Scientist: The residue that catches my eye is an arginine on one strand of the target, gripped by the backbone of two different nanobody loops. The target is a PA14 domain-containing protein from Clostridium, possibly just one domain of it.

Target sequence: MHRSINNVKNENIGYSEEAITNTTNNIQQDFKINIHNGKGFYETGTNNSFWSSLIITAKIFQPQNGVWDIVIRDKSKRNLVVYENHNVVHDKEISFKYKTGLKVNLIIEATWTQTKDTTLCGEISINY

Starting nanobody, numbered sequentially along the chain: QVQLQESGGGLVQAGGSLRLSCAASGNISSFAAAGWYRQAPGKEREFVAGITALGGTNYADSVKGRFTISRDNAKNTVYLQMNSLKPEDTAVYYCAVGYFYGKWKAEDYDYWGQGTQVTVSS

A model of the two together, with the target as the first chain:
Amino acid sequence: MHRSINNVKNENIGYSEEAITNTTNNIQQDFKINIHNGKGFYETGTNNSFWSSLIITAKIFQPQNGVWDIVIRDKSKRNLVVYENHNVVHDKEISFKYKTGLKVNLIIEATWTQTKDTTLCGEISINY
Amino acid sequence: QVQLQESGGGLVQAGGSLRLSCAASGNISSFAAAGWYRQAPGKEREFVAGITALGGTNYADSVKGRFTISRDNAKNTVYLQMNSLKPEDTAVYYCAVGYFYGKWKAEDYDYWGQGTQVTVSS
Repeated sequence: MHRSINNVKNENIGYSEEAITNTTNNIQQDFKINIHNGKGFYETGTNNSFWSSLIITAKIFQPQNGVWDIVIRDKSKRNLVVYENHNVVHDKEISFKYKTGLKVNLIIEATWTQTKDTTLCGEISINY
Repeated sequence: QVQLQESGGGLVQAGGSLRLSCAASGNISSFAAAGWYRQAPGKEREFVAGITALGGTNYADSVKGRFTISRDNAKNTVYLQMNSLKPEDTAVYYCAVGYFYGKWKAEDYDYWGQGTQVTVSS
């Protein structure tokens, strides 16, 4: 089990367990993001070879209230923003295709307008 | 660290046009939001226009239909095309960028330019 250490301001960084990978992989991970001052992020990725396009899906399970701004970045491309959705609510699946090279290293950033700290829980799947 | 420099301001007659530029010292594609604010003497700074990393735009009601925000990633530059200018548009215009998206709130921008004066005469 690996932990991301990229957010020094957020002492609790989201965890994931990587699914077993093969040539027909669906990689699914649960995440928890500690939200501080309305912001937080989660890092995930794989060193598997990918071809053509990935289908990346994500969904928030908790909290069940609020509207989130979700930005997803490719860390291996200098944090290039590759997806954004500014109307994400509980249980709304978000999905996008992304063509990448030999590996994908994604940062999921979540913001909302509330200042109270919370834990944002959800799942992300990488399908190819 | 990013530095922002605005240019393109000046004096223009009402009904005229100006194009403001905001040149960044670094890659702006990694910032989730970029925008323009303005402040007239004796008034609070106000939102004018914003653009997200993937091109979503938002405008203050007072400038909709007259102003257009755009960006050029190859030049690391954000633009504000201002048409049909009115004396009420007179202000110092500031460019800003933010790593996180904060629904265009000024406090959520990480870097600000020094401003460029726009003066619209009647």

Colleague: That is target R73, which hydrogen bonds to binder S30 in CDR1 and Y99 in CDR3. CDR2 lies against target V81, Y83 and E84, while CDR3 also reaches K39, D69, H86 and E109. All structures and binding changes here are computed by a model, not measured.

Scientist: With this design as the template, what does A32→R/L54→T do?

Colleague: Predicted affinity is far lower, and no reliable pose emerges. Binder L54 in CDR2 covers target V81, Y83 and E84, which threonine may be too short to do. Arginine at CDR1 position 32 could also repel nearby target R73.

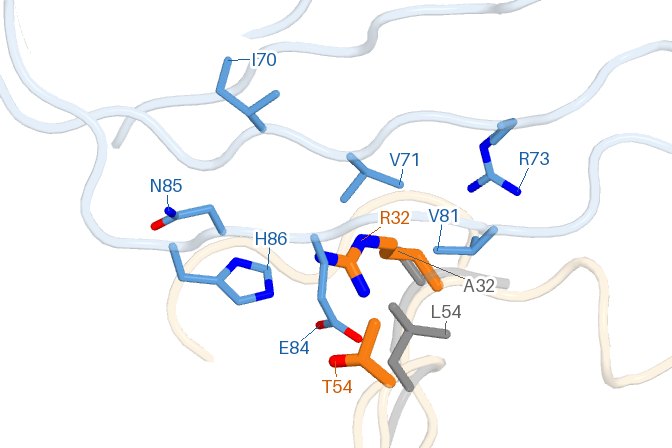
A32→R/L54→T overlaid on the template's pose near target R73, V81 and E84, with old side chains gray, new ones orange and target residues blue. In every panel, a dashed line is a polar contact in that particular model; only those that persist from model to model count as bonds in the text.

Scientist: How about T52→L/F100→D?

Colleague: It is predicted to be very damaging, again without a dependable pose. Leucine cannot make the hydrogen bond from binder T52 to target E84. Aspartate replaces a CDR3 ring lying on target K39 and E109, and might repel that glutamate.

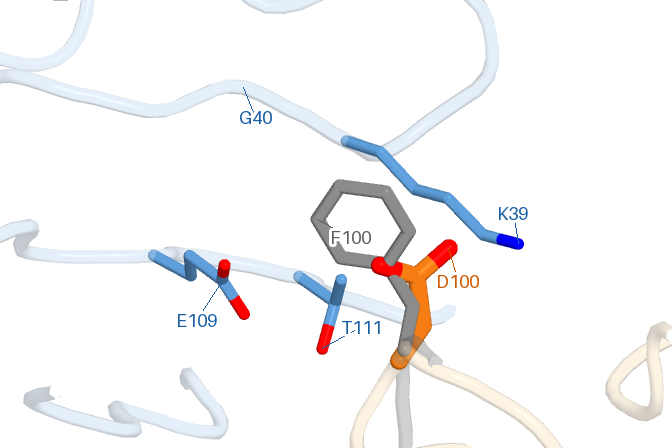
F100→D overlaid on the template's pose near target K39 and E109.

Scientist: And F100→K/D108→N?

Colleague: This is predicted to bind much more weakly, with its placement uncertain. The binder loses the ring and the charge behind D108's salt bridge to target K39, so that lysine probably faces a like charge instead of its partners.

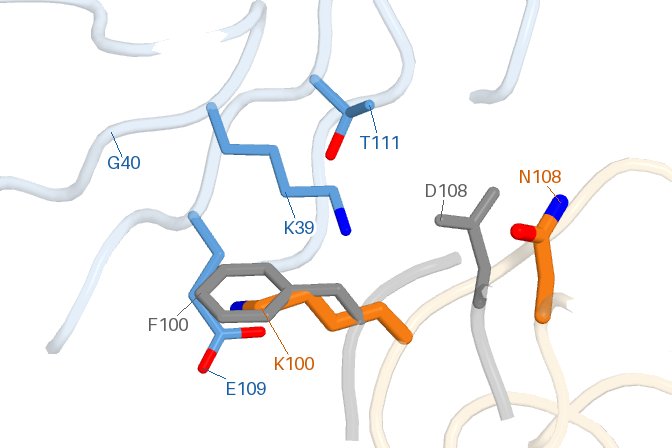
F100→K/D108→N beside target K39, G40 and E109.

Scientist: What happens with K103→R/D108→E?

Colleague: Predicted affinity is higher, and this becomes the template. Binder R103 still pairs with target D69 and rests on T113, while E108 still pairs with K39. Longer side chains may reach these partners more comfortably, but the contacts show no clear gain, and binder F100 actually loosens from target E109.

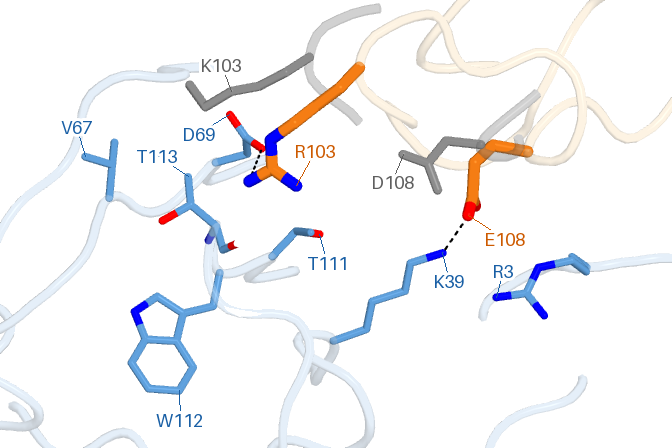
K103→R/D108→E with target K39, D69 and T113.

Scientist: What does F100→W/G102→N give?

Colleague: It is predicted to bind more tightly, so both substitutions carry forward. Where phenylalanine only grazes target K39 and E109, tryptophan settles against both and G40. Its broader ring plausibly suits the flat backbone and long side chains there. Binder N102 makes no lasting contact, though it could affect the loop's shape.

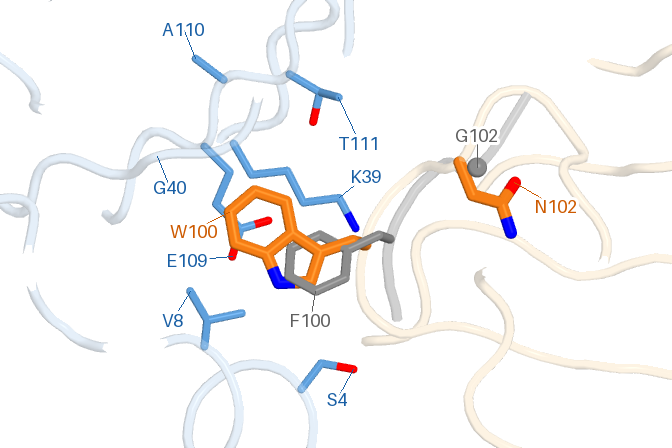
F100→W/G102→N near target K39, G40 and E109.

Scientist: How does Y99→Q/W100→F fare?

Colleague: Predicted affinity is much lower. Binder Y99 lies against target R73, N79 and E109 and hydrogen bonds to R73 and N79, whereas glutamine keeps only the backbone bond to R73. Phenylalanine touches target I13 and E109 but leaves K39 and G40. Binder R103 also loses a bond to the backbone of target H86.

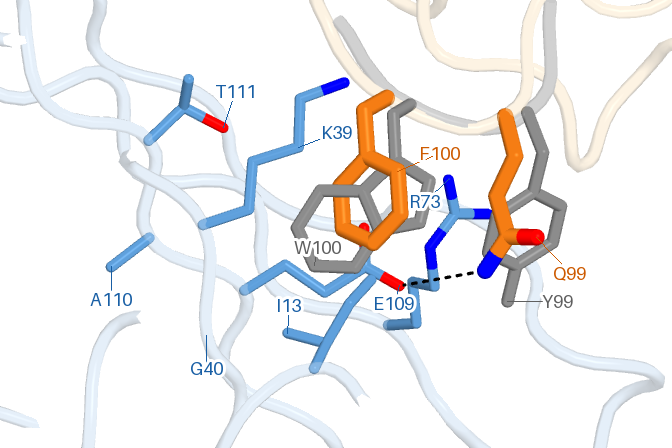
Y99→Q/W100→F among target I13, K39, R73 and E109.

Scientist: What about A32→G/Y99→R?

Colleague: The pair is predicted to be damaging. Binder R99 gains a salt bridge to target E109, but sits close to positive R73 and gives up tyrosine's side-chain hydrogen bonds, which may outweigh the gain. Glycine, like alanine, merely brushes R73.

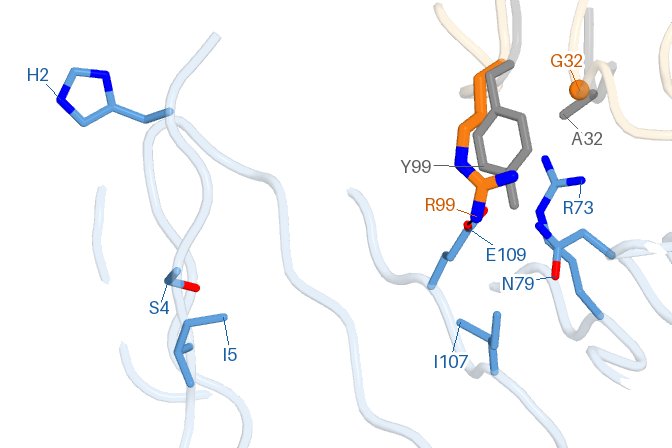
A32→G/Y99→R near target R73, N79 and E109.

Scientist: And the round with W100→Y/D110→F?

Colleague: That is predicted to bind more weakly. Tyrosine keeps target E109 but not K39 or G40, again suggesting that a single ring covers too little. Binder S30, Y99 and R103 also shed contacts. Neither residue at binder position 110 holds on to the target.

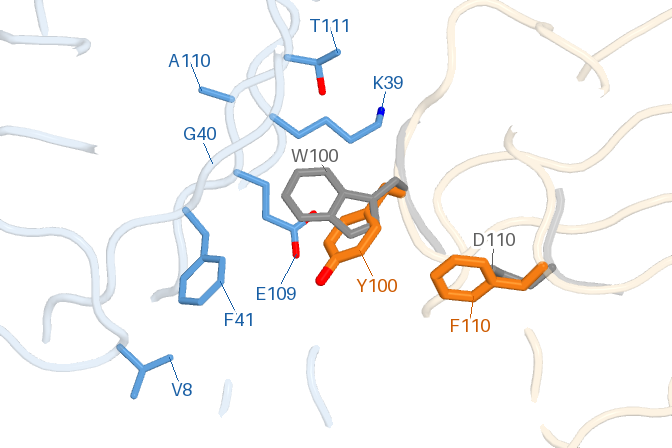
W100→Y/D110→F with target K39, G40 and E109.

Scientist: What comes of Y101→V/Y111→T?

Colleague: Predicted affinity is lower. Valine lies against target D69 and H86 just as binder Y101 does, and binder position 111 has no stable contact either way, so the contacts leave this unexplained.

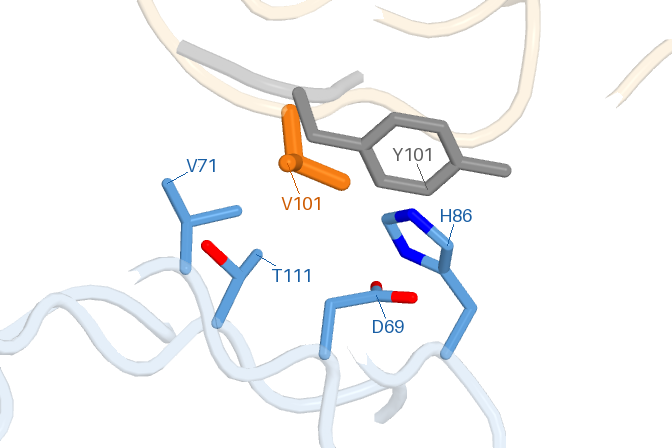
Y101→V beside target D69 and H86.

Scientist: What is the prediction for S29→R/Y99→N?

Colleague: It is expected to bind more weakly. In CDR1, arginine rests on target L80, which serine only skims. But asparagine, like glutamine, retains just the backbone bond to target R73, and binder S30 slips off target N79. The missing tyrosine is a likely cause.

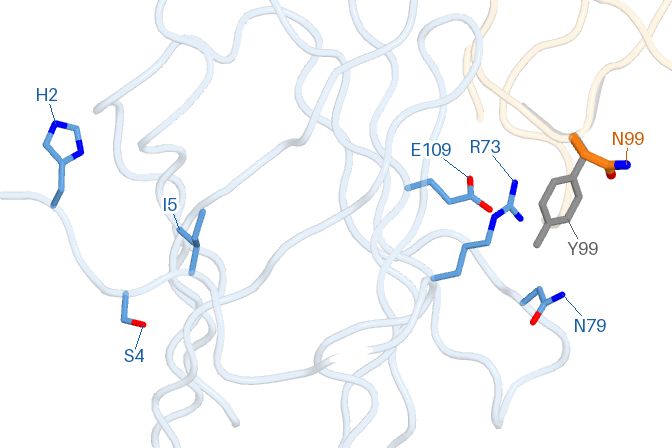
Y99→N near target R73, N79 and E109.

Scientist: How does S30→L/D110→Y compare?

Colleague: Predicted affinity is lower. Leucine keeps the backbone bond to target R73 but loses serine's fit against N79, perhaps because the spot is snug and polar. Binder Y110 finds no steady partner. The binder also loses Y99's bond to target N79 and E108's salt bridge to K39.

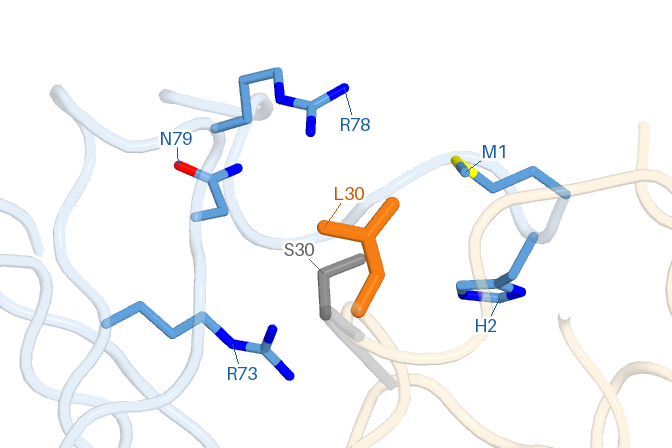
S30→L with target R73, R78 and N79.

Scientist: And S30→Y/E108→F?

Colleague: This is predicted to be severely damaging. Tyrosine leans on target R78 and L80 instead of N79, and binder Y99 again loses its bond to N79. Phenylalanine touches target K39 but cannot replace the salt bridge.

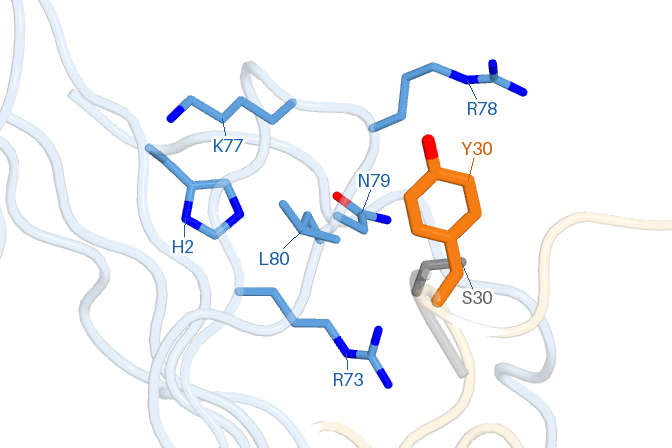
S30→Y beside target R78, N79 and L80.

Scientist: What does D110→Q/Y111→R do?

Colleague: It is predicted to bind more weakly. Neither original binder residue has a steady contact, and glutamine only grazes target S4. Added positive charge or an altered CDR3 base could matter, but the contacts offer no explanation.

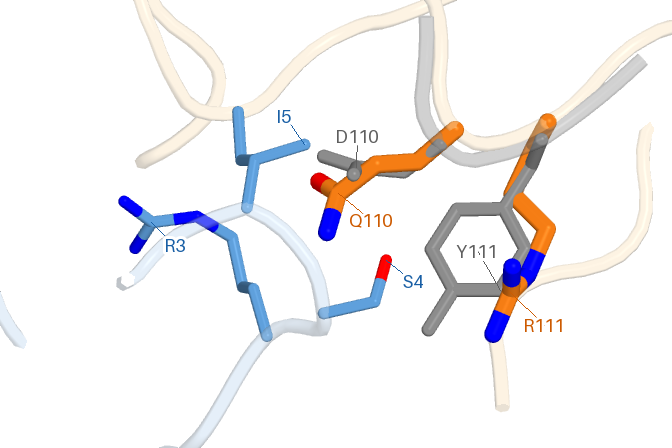
D110→Q/Y111→R near target R3, S4 and I5.

Scientist: What about T52→I/L54→I?

Colleague: Predicted affinity is far lower, with no trustworthy pose. Isoleucine lacks the hydroxyl that binder T52 offers target E84. At binder position 54 it branches next to the backbone, as threonine does, which might disturb the fit along target V81 to E84.

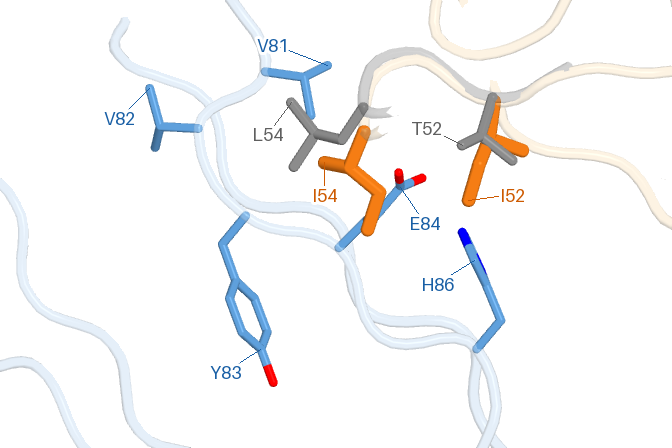
T52→I/L54→I overlaid on the template's pose near target V81, Y83 and E84.

Scientist: How does Y101→S/R103→N turn out?

Colleague: It is predicted to bind far more weakly, and the pose is unresolved. Both original binder residues meet target D69 and H86. Shortening them and removing the positive charge probably leaves that patch without an anchor.

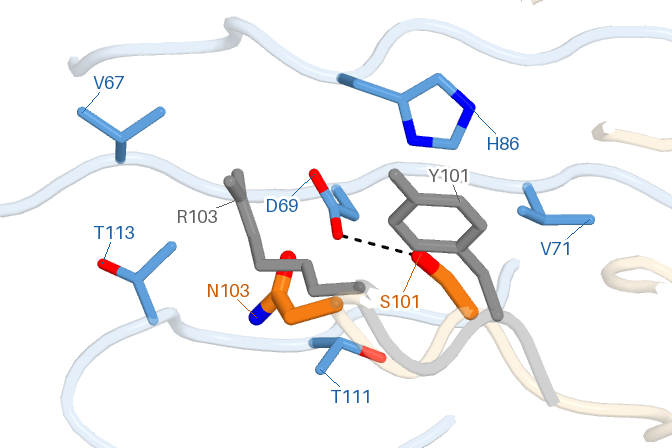
Y101→S/R103→N with target D69, H86 and T113.

Scientist: And S30→N/T52→S?

Colleague: The pair is predicted to be advantageous and joins the template. Binder N30 keeps the backbone bond to target R73 and trades contact with N79 for a hydrogen bond to the backbone of R78. Serine preserves the bond to target E84, though with less packing, and binder R103 nestles against target D69. Small polar residues seem to suit both positions, but their contributions cannot be separated.

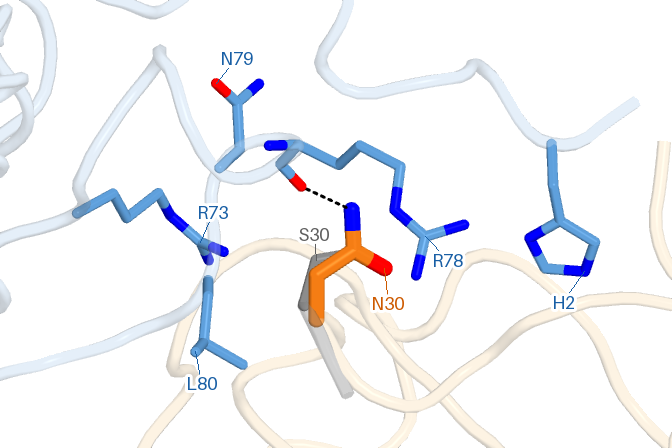
S30→N among target R73, R78 and N79.

Scientist: What happens with N30→I/A32→N?

Colleague: Predicted affinity is much lower. Isoleucine loses the bond to target R78, having no polar side chain to offer. Binder N32 reaches target V71, possibly burying an unpaired amide, while binder Y99 switches a hydrogen bond from target N79 to E109.

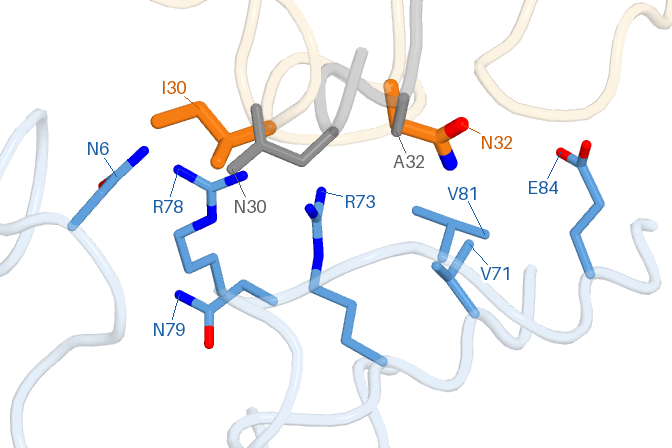
N30→I/A32→N near target V71, R73 and R78.

Scientist: And W100→F/R103→N?

Colleague: It is predicted to be highly damaging, and the binder adopts a different pose. Phenylalanine touches target K39, E109 and A110 but lacks tryptophan's contacts with I5, I13 and G40. Asparagine abandons target D69, H86 and T113 and bonds to N79 instead. Weakening both anchors probably lets the binder shift.

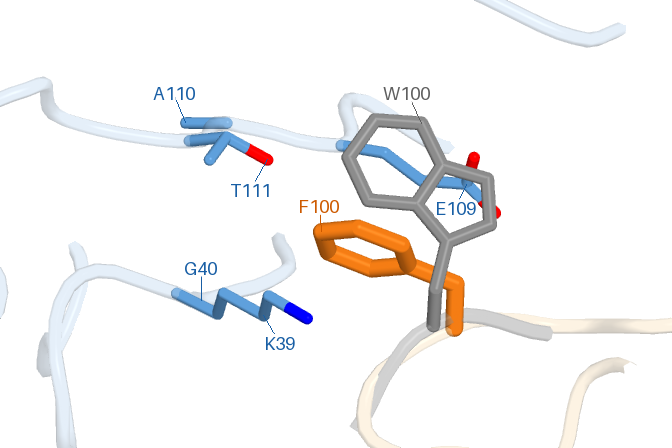
W100→F, with the template overlaid on the variant's pose, near target K39, E109 and A110.

Scientist: Which design is best overall?

Colleague: The one carrying S30→N/T52→S/F100→W/G102→N/K103→R/D108→E. Its predicted affinity is far higher than the starting design's, and its interface is modelled with confidence.

Final sequence: QVQLQESGGGLVQAGGSLRLSCAASGNISNFAAAGWYRQAPGKEREFVAGISALGGTNYADSVKGRFTISRDNAKNTVYLQMNSLKPEDTAVYYCAVGYWYNRWKAEEYDYWGQGTQVTVSS

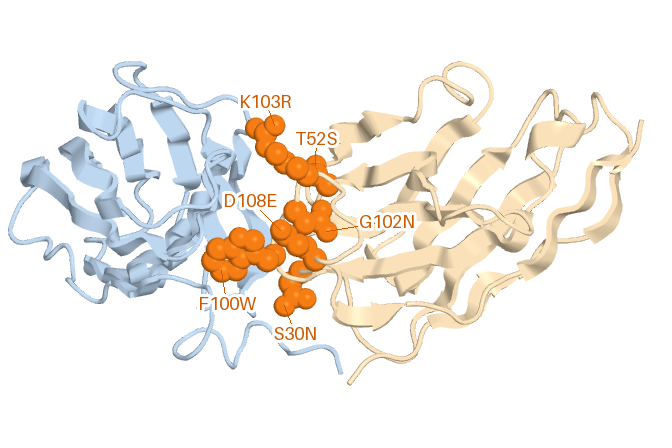
The final complex, with the target pale blue, the binder pale orange and the side chains that differ from the start as orange spheres.

Scientist: So what does this target want from a binder?

Colleague: Since the substitutions come in pairs, single-position preferences are inferences. In CDR3, the predictions favor tyrosine at 99 against target R73 and N79, tryptophan at 100 across K39, G40 and E109, and tyrosine at 101 by D69 and H86. They favor complementary charges too, with arginine at 103 for target D69 and glutamate at 108 for K39.

In the other loops, they favor small polar residues, asparagine at 30 for the backbone of target R78 and serine at 52 for E84. Alanine at 53 and leucine at 54 stay against target V81. They disfavor greasy side chains at binder positions 30 and 52, branching next to the backbone at 54, replacing A32, shrinking the CDR3 rings and neutralizing either salt bridge. Even binder D110 and Y111, which make no steady contact, look best left alone.